Client: What are we starting from, and how does it sit?

Consultant: The target is a DUF4178 domain-containing protein from Cyclobacteriaceae, possibly one domain of it: MRLTFIFLIIILFSGKAFSQKKVEQEKRIKKQDVPEIALDWLQDSFEGRKKVRWYQEISDQGLSFEAKFLWSGKFHSVEFDSLGKIEDVEIEIQQKEIGSETESNILSFLSTEYSEFRIERIQKQYSGDEDDLEEFFEEGEINSLTVRYEIEYIAKTASGNQTFWEGLFDQKGKIISKREIEIRIMDNLIF

The starting design, our first template, is a 63-residue minibinder: DEIRISFEDDDDDIYYFRLYYDPDDGQYILIIRKYDRDYREYRYLIILDPDGDLFDYAIERRR

This is the structural model for those sequences.
């Protein structure tokens, strides 16, 4: 009975349009609206990538640009400032791709902070000098890049509430910052 | 113990489902991650009781 019920939930969600209002923070733009410096940087660092989607965001900090693409089987998100200068590269990875000492430190922090947690998504974030970033992604040269892990997880606090979080960890797995992701109730589902 | 399923639909959207049971609260937690064909990421958290009644749900904001 429980397996049949769980299977039905997955089928119903997959087959039905989920009429929930989604909050978008990015506007899709055409390649011609992207600073040439950003286009050139991406072309040099990820040679010949053709299926790239460009976005812009306007915030209190100004205009920024973001490229999203699949490269070597992994989702990439590359952010540029308003002038088209590279800011960072974020790559979704699996937990096993984190070094064992770094992973152990992350898991130790989470298990100390929460009674229960489950990691949902991991992004490896690279930042640093523009040329060092290009050389790393173009040729694999190891240099003075800043590496961080952005981890999204669901956790129970001491009060027992289920909450969704985003944590930023340094290369050794030490917490830099964390924030709770806002949750909104939409419509009831029939189950 | 959890169930994880992934697939690509006819519109090139890629879905990742994770479903598990939370015995402390007596409920199922279903997490759905979707990448659309423009690589926008969506997340859904769905919480159900064992009888299938909806307790709660949330939409993760895209970054």

All the complexes are modeled, so structures and binding outcomes alike are predictions rather than measurements. The binder's strands meet the target's helix at I6, I10 and F13, and its sheet around R118 to R121. Binder D38 pairs with target R28 and R53, binder Y39 nestles against L70 and F75, and the binder's last strand follows the target's tail.

Client: What about I to Q at position 29 with D to S at position 53?

Consultant: That variant scores below the template. Binder I29 grazes target I154 and Q162, and D53 grazes F191. The variant cannot be placed reliably, so neither mutation can be singled out.

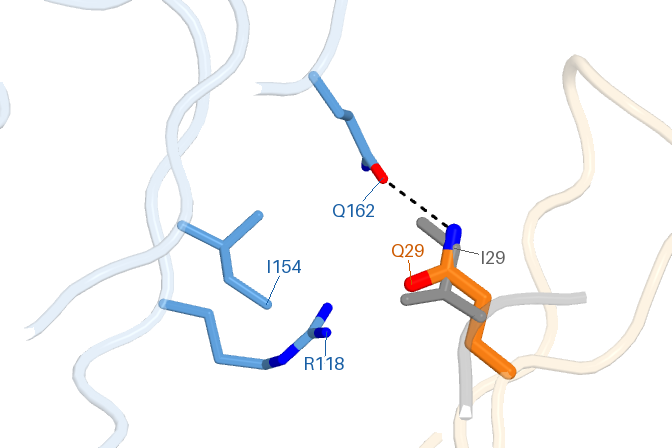
I to Q at position 29, near target R118, I154 and Q162, with the old side chain gray, the new one orange and target residues blue. Here and below, any dashes link polar atoms that lie close in one sampled model; the discussion ignores those that don't recur across predictions.

Client: E to D at position 41, and A to S at position 58?

Consultant: The pair is predicted to impair binding. Binder E41 forms a salt bridge with target R121, and A58 touches I183. A shorter acid might fall short of the arginine, but the new pose is too uncertain to tell.

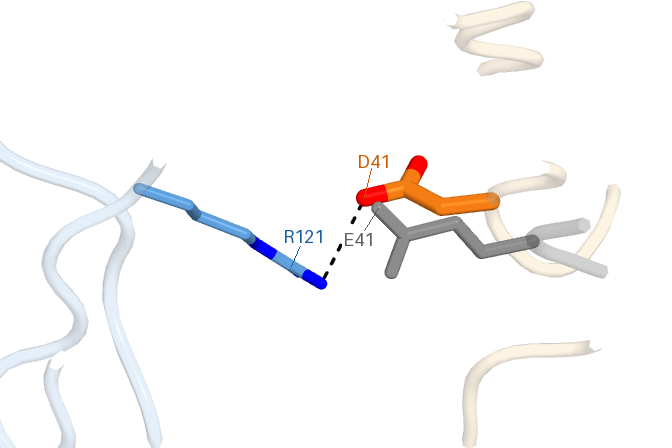
E to D at position 41, beside target R121.

Client: L to Q at position 30, plus G to R at position 52?

Consultant: This is expected to be a weaker binder, with no dependable pose. Binder L30 and G52 lie at the edge of target I9 and F5, greasy helix residues that may suit polar newcomers poorly.

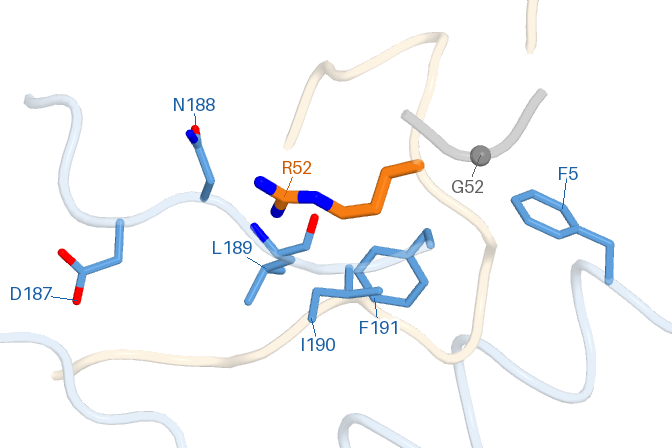
G to R at position 52, overlaid on the template's pose, near target F5 and D187 to F191.

Client: Y to W at position 20?

Consultant: It scores far above the template and replaces it. On the binder's second strand, tyrosine rests against target R118; tryptophan keeps that contact and also reaches I154. The larger ring probably covers more nonpolar surface, bridging arginine and isoleucine. Binder I31 also gains contact with target F164.

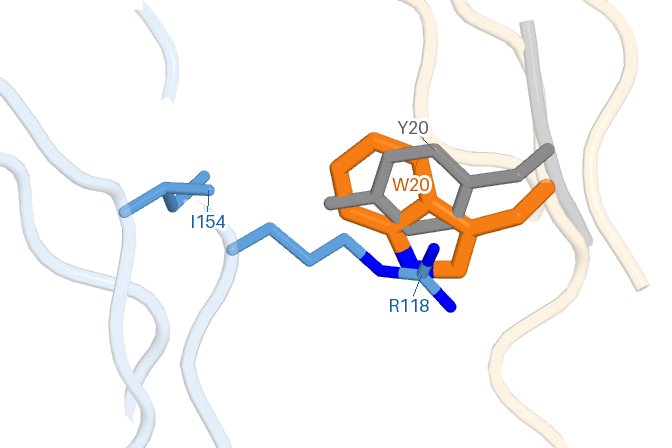
Y to W at position 20, with target R118 and I154.

Client: L to I at position 19, I to R at position 29 and Y to W at position 35?

Consultant: Binding is predicted to be greatly impaired. In the template, binder L19 meets target I6, I29 meets Q162, and Y35 leans on F75 while hydrogen bonding to E92. Tryptophan lacks tyrosine's hydroxyl, which could matter, but three mutations and an unreliable pose leave the cause open.

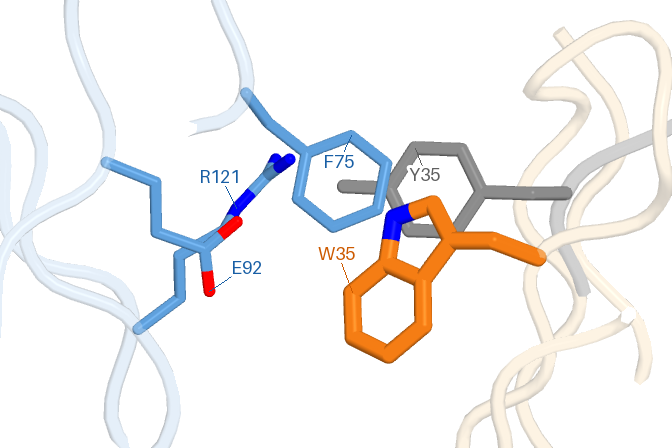
Y to W at position 35, near target F75, E92 and R121.

Client: D to L at position 56, A to E at position 58 and E to P at position 60?

Consultant: The variant is expected to be a stronger binder and becomes the template. Binder D56 and E60 only brush the target's tail, whereas L56 lies against F18, M186 and L189, and P60 against I181 and E182. Binder E58 trades alanine's contact with target I183 for salt bridges to K22 and R184. Binder positions 56 and 58 also form backbone hydrogen bonds with M186 and R184, suggesting the tail pairs up like an extra strand. The credit belongs to the set.

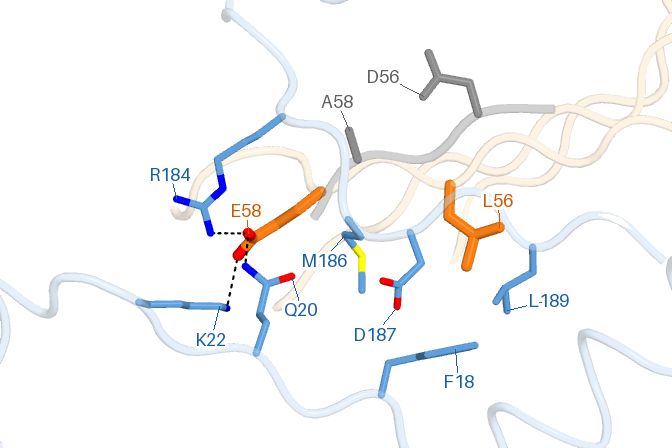
A to E at position 58 and D to L at position 56, with target F18, K22, R184, M186 and L189.

Client: D to E at position 38, Y to F at position 39 and R to K at position 62?

Consultant: These score far below the template. Binder E38 keeps the salt bridges to target R28 and R53 but fits less snugly, and F39 loses K51. Binder K62 retains only target E166, giving up arginine's links to E90, Q123 and E150. Individually conservative swaps may add up.

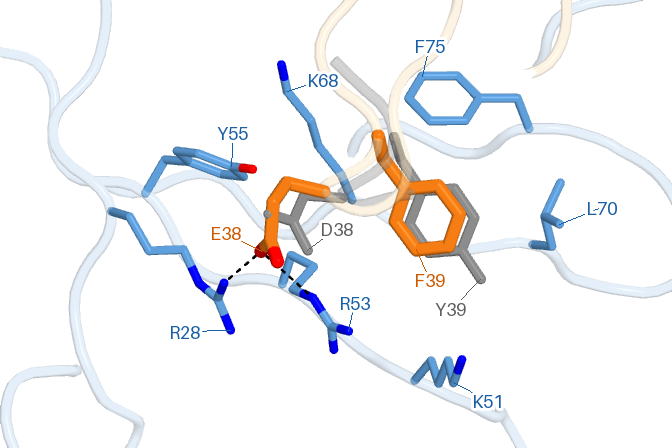
Y to F at position 39 and D to E at position 38, with target R28, K51, R53 and F75.

Client: E to D at position 2, D to A at position 9 and D to E at position 38?

Consultant: A weaker binder is expected. Binder position 2 still pairs with target R118, and position 9 stays peripheral. Binder E38 keeps its salt bridges, but neighboring R37 again loses its backbone hydrogen bond to target K51. The longer acid may shift this loop, though it is never changed alone.

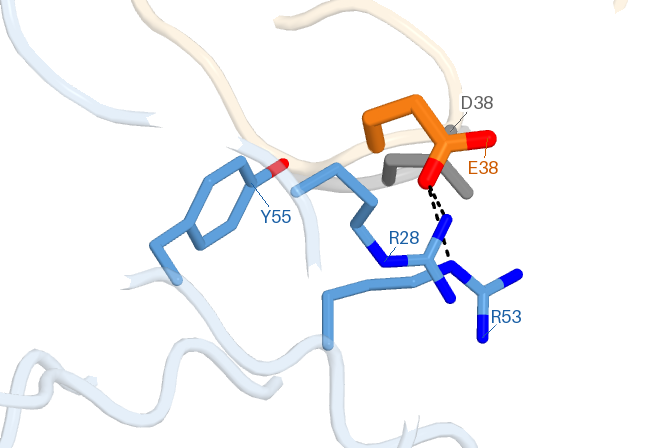
D to E at position 38, with target R28, R53 and Y55.

Client: F to R at position 17, with P to L at position 50?

Consultant: This variant falls below the template in score. Binder F17 sits against target F13, while arginine finds no lasting partner, and binder I32 loses F13 too. Position 50 stays off the interface, so losing an aromatic contact with the helix is a plausible cause.

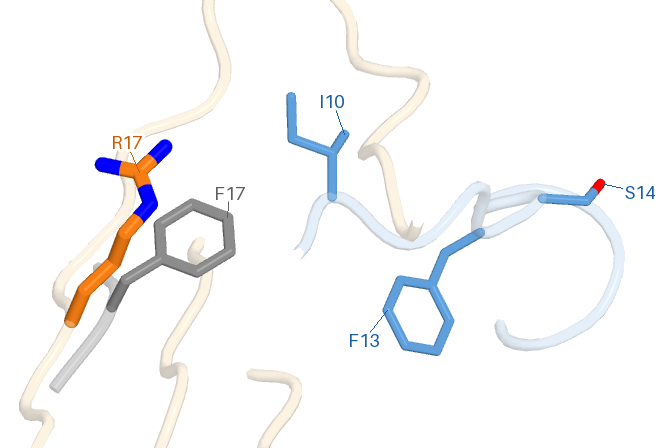
F to R at position 17, near target I10, F13 and S14.

Client: L to Y at position 45?

Consultant: It scores about level, so the template stays. The binder's side chain moves from target I154 to F164 and I183, apparently exchanging one hydrophobic contact for others of similar worth.

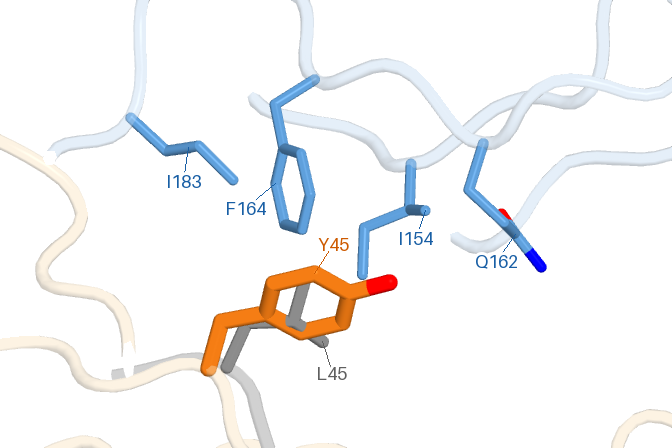
L to Y at position 45, with target I154, F164 and I183.

Client: D to E at position 1, Y to F at position 16 and D to E at position 25?

Consultant: Predicted binding is essentially unchanged, and the template stands. The binder loses salt bridges from position 1 to target R118 and from 25 to K156, with E25 touching G160 instead. Binder F16 drops a faint contact with target F75. These exposed charge pairs seem dispensable.

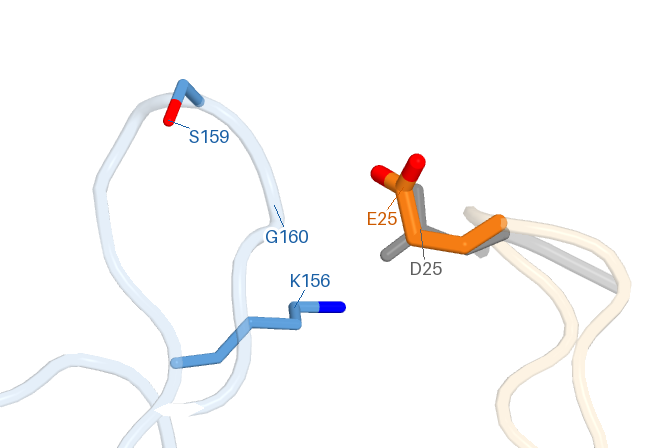
D to E at position 25, near target K156, S159 and G160.

Client: I to Y at position 3, and R to Q at position 62?

Consultant: Together they are predicted to improve binding, giving a new template. Binder position 3 has no persistent contact either way. Binder R62 pairs with target E90, E150 and E166 but sits near positive R121; Q62 touches E166 and I181 and hydrogen bonds to R179. A neutral side chain may suit this mixed-charge patch, though the tyrosine could contribute indirectly.

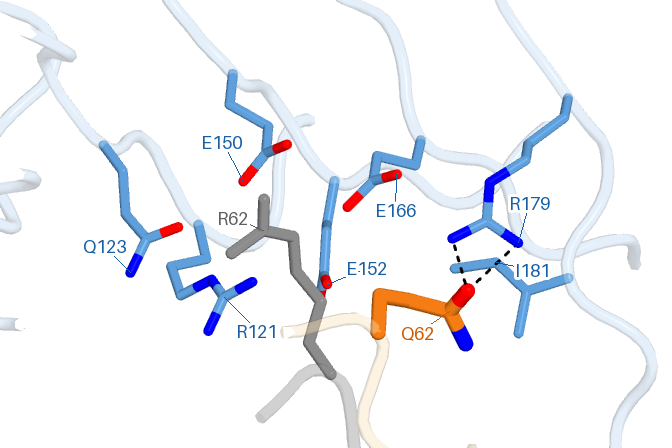
R to Q at position 62, with target R121, E150, E166, R179 and I181.

Client: Y to L at position 15, and L to F at position 54?

Consultant: That scores below the template. Binder L15 adds target F13 to its contact with S14, while F54 keeps F191 but swaps I9 for F5. Binder E2 loses its bridge to target R118. These exchanges offer no clear explanation.

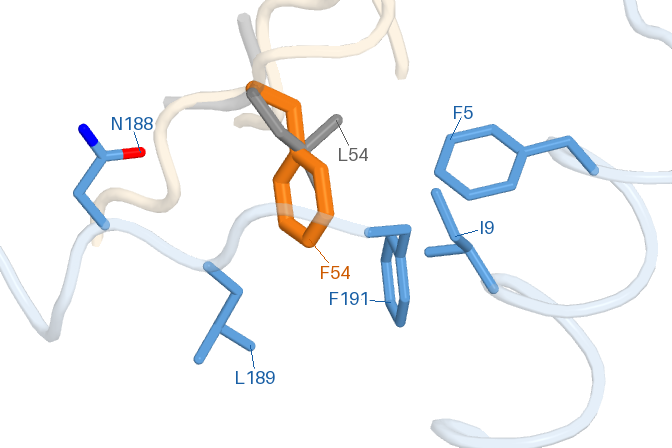
L to F at position 54, with target F5, I9 and F191.

Client: K to N at position 34, R to E at position 40 and R to I at position 61?

Consultant: Expect a much weaker binder. Binder position 34 stays clear of the target, and E40 leaves target Y55 for a salt bridge with R53. Binder I61 forfeits arginine's bridges to target E26, E57 and E66, perhaps leaving that polar patch without a partner.

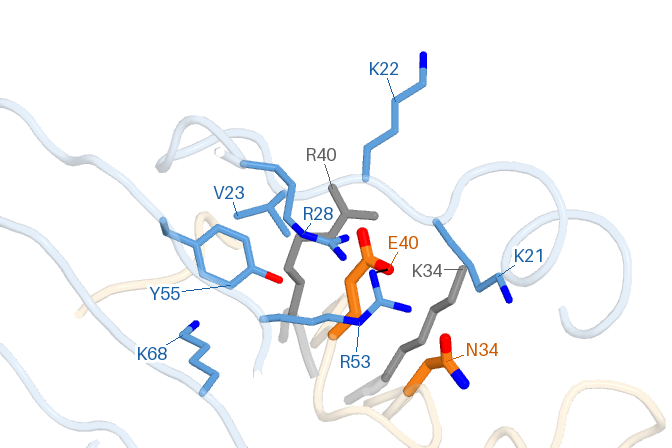
R to E at position 40 and K to N at position 34, near target R28, R53 and Y55.

Client: I to V at position 14, and L to K at position 54?

Consultant: They are predicted to impair binding. Binder V14 settles closer to target F75, but K54 loses I9, and binder L48 loses F5. Both replacements of L54 give up target I9, hinting that leucine fits best, although each has a companion mutation.

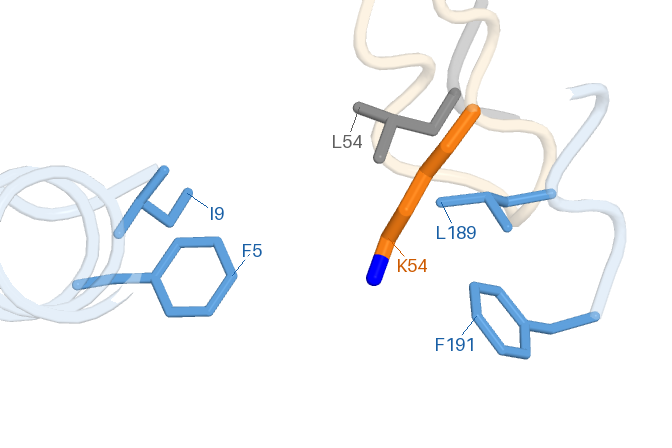
L to K at position 54, with target F5, I9, L189 and F191.

Client: P to T at position 60?

Consultant: It scores below the template. Binder P60 rests against target E182 and R184. Threonine keeps R184 and adds hydrogen bonds to E182's backbone, yet binder R61 loses its bridge to target E66. Proline's rigidity may position the binder's end, outweighing the extra bonds.

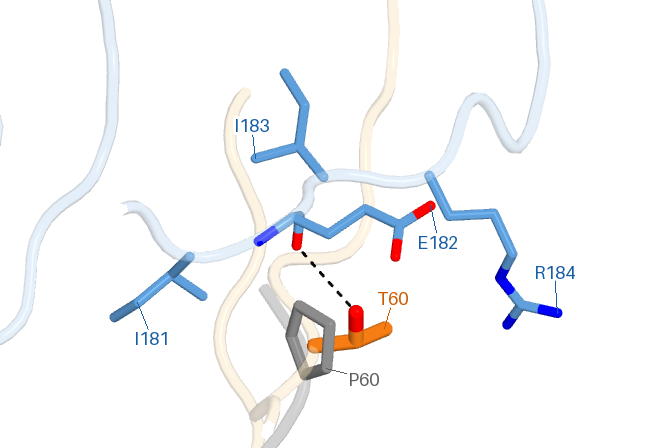
P to T at position 60, beside target I181 to R184.

Client: I to V at position 59, and R to Y at position 61?

Consultant: This is expected to be a stronger binder, and takes over as template. Binder V59 keeps target F164 and adds I183. Binder Y61 gives up arginine's salt bridges but still lies against target E26, and hydrogen bonds to E66 and K68. That plausibly relieves repulsion from K68 while offering polar bonds that isoleucine cannot, though neither mutation is isolated.

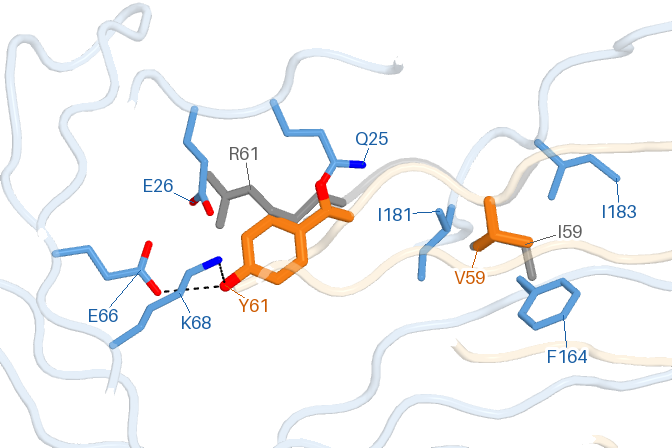
R to Y at position 61 and I to V at position 59, with target E26, E66, K68, F164 and I183.

Client: D to H at position 9, and Y to H at position 57?

Consultant: The variant scores far below the template. Binder H9 loses the salt bridge to target K16, as does nearby D11. Binder H57 keeps tyrosine's contacts with target I183, R184 and I185, though its smaller, more polar ring may cover them less well. The contacts only partly explain so large a drop.

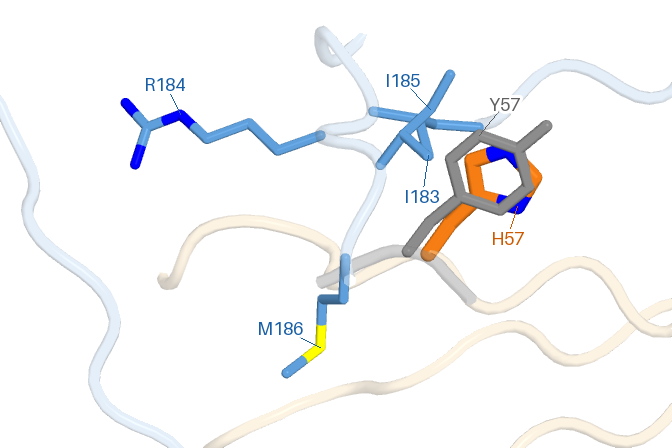
Y to H at position 57, beside target I183 to M186.

Client: Which design comes out best?

Consultant: The current template, which scores far above the start and has a confidently predicted interface. It carries forward Y3, W20, L56, E58, V59, P60, Y61 and Q62: DEYRISFEDDDDDIYYFRLWYDPDDGQYILIIRKYDRDYREYRYLIILDPDGDLFLYEVPYQR

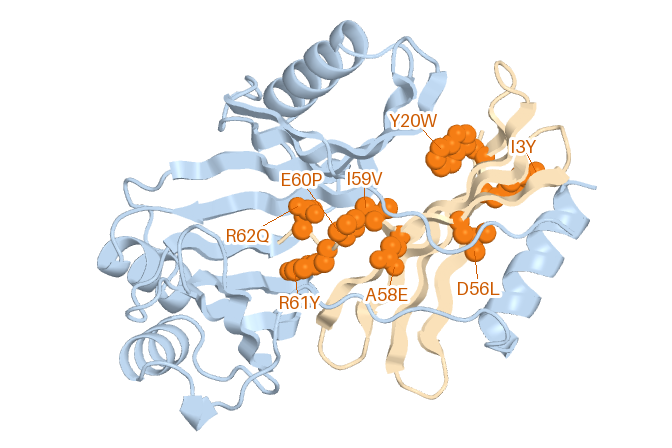
The final complex, with the target pale blue, the binder pale orange and side chains that differ from the start as orange spheres.

Client: So what does this target want?

Consultant: The predictions favor a large aromatic at binder position 20, spanning target R118 and I154, and hydrophobic residues such as binder F17 and L54 against the helix. Along the target's tail, they favor a paired strand with leucine at 56, tyrosine at 57, glutamate at 58, valine at 59 and proline at 60. Binder positions 61 and 62 appear to prefer neutral hydrogen bonders amid mixed charges. Binder Y35, D38, Y39 and E41 are best retained, on evidence from combined mutations, while positions 1, 16, 25 and 45 look tolerant. The predictions argue against putting charges on the helix's greasy face, lengthening the acid at 38, or giving up the proline at 60 for extra hydrogen bonds.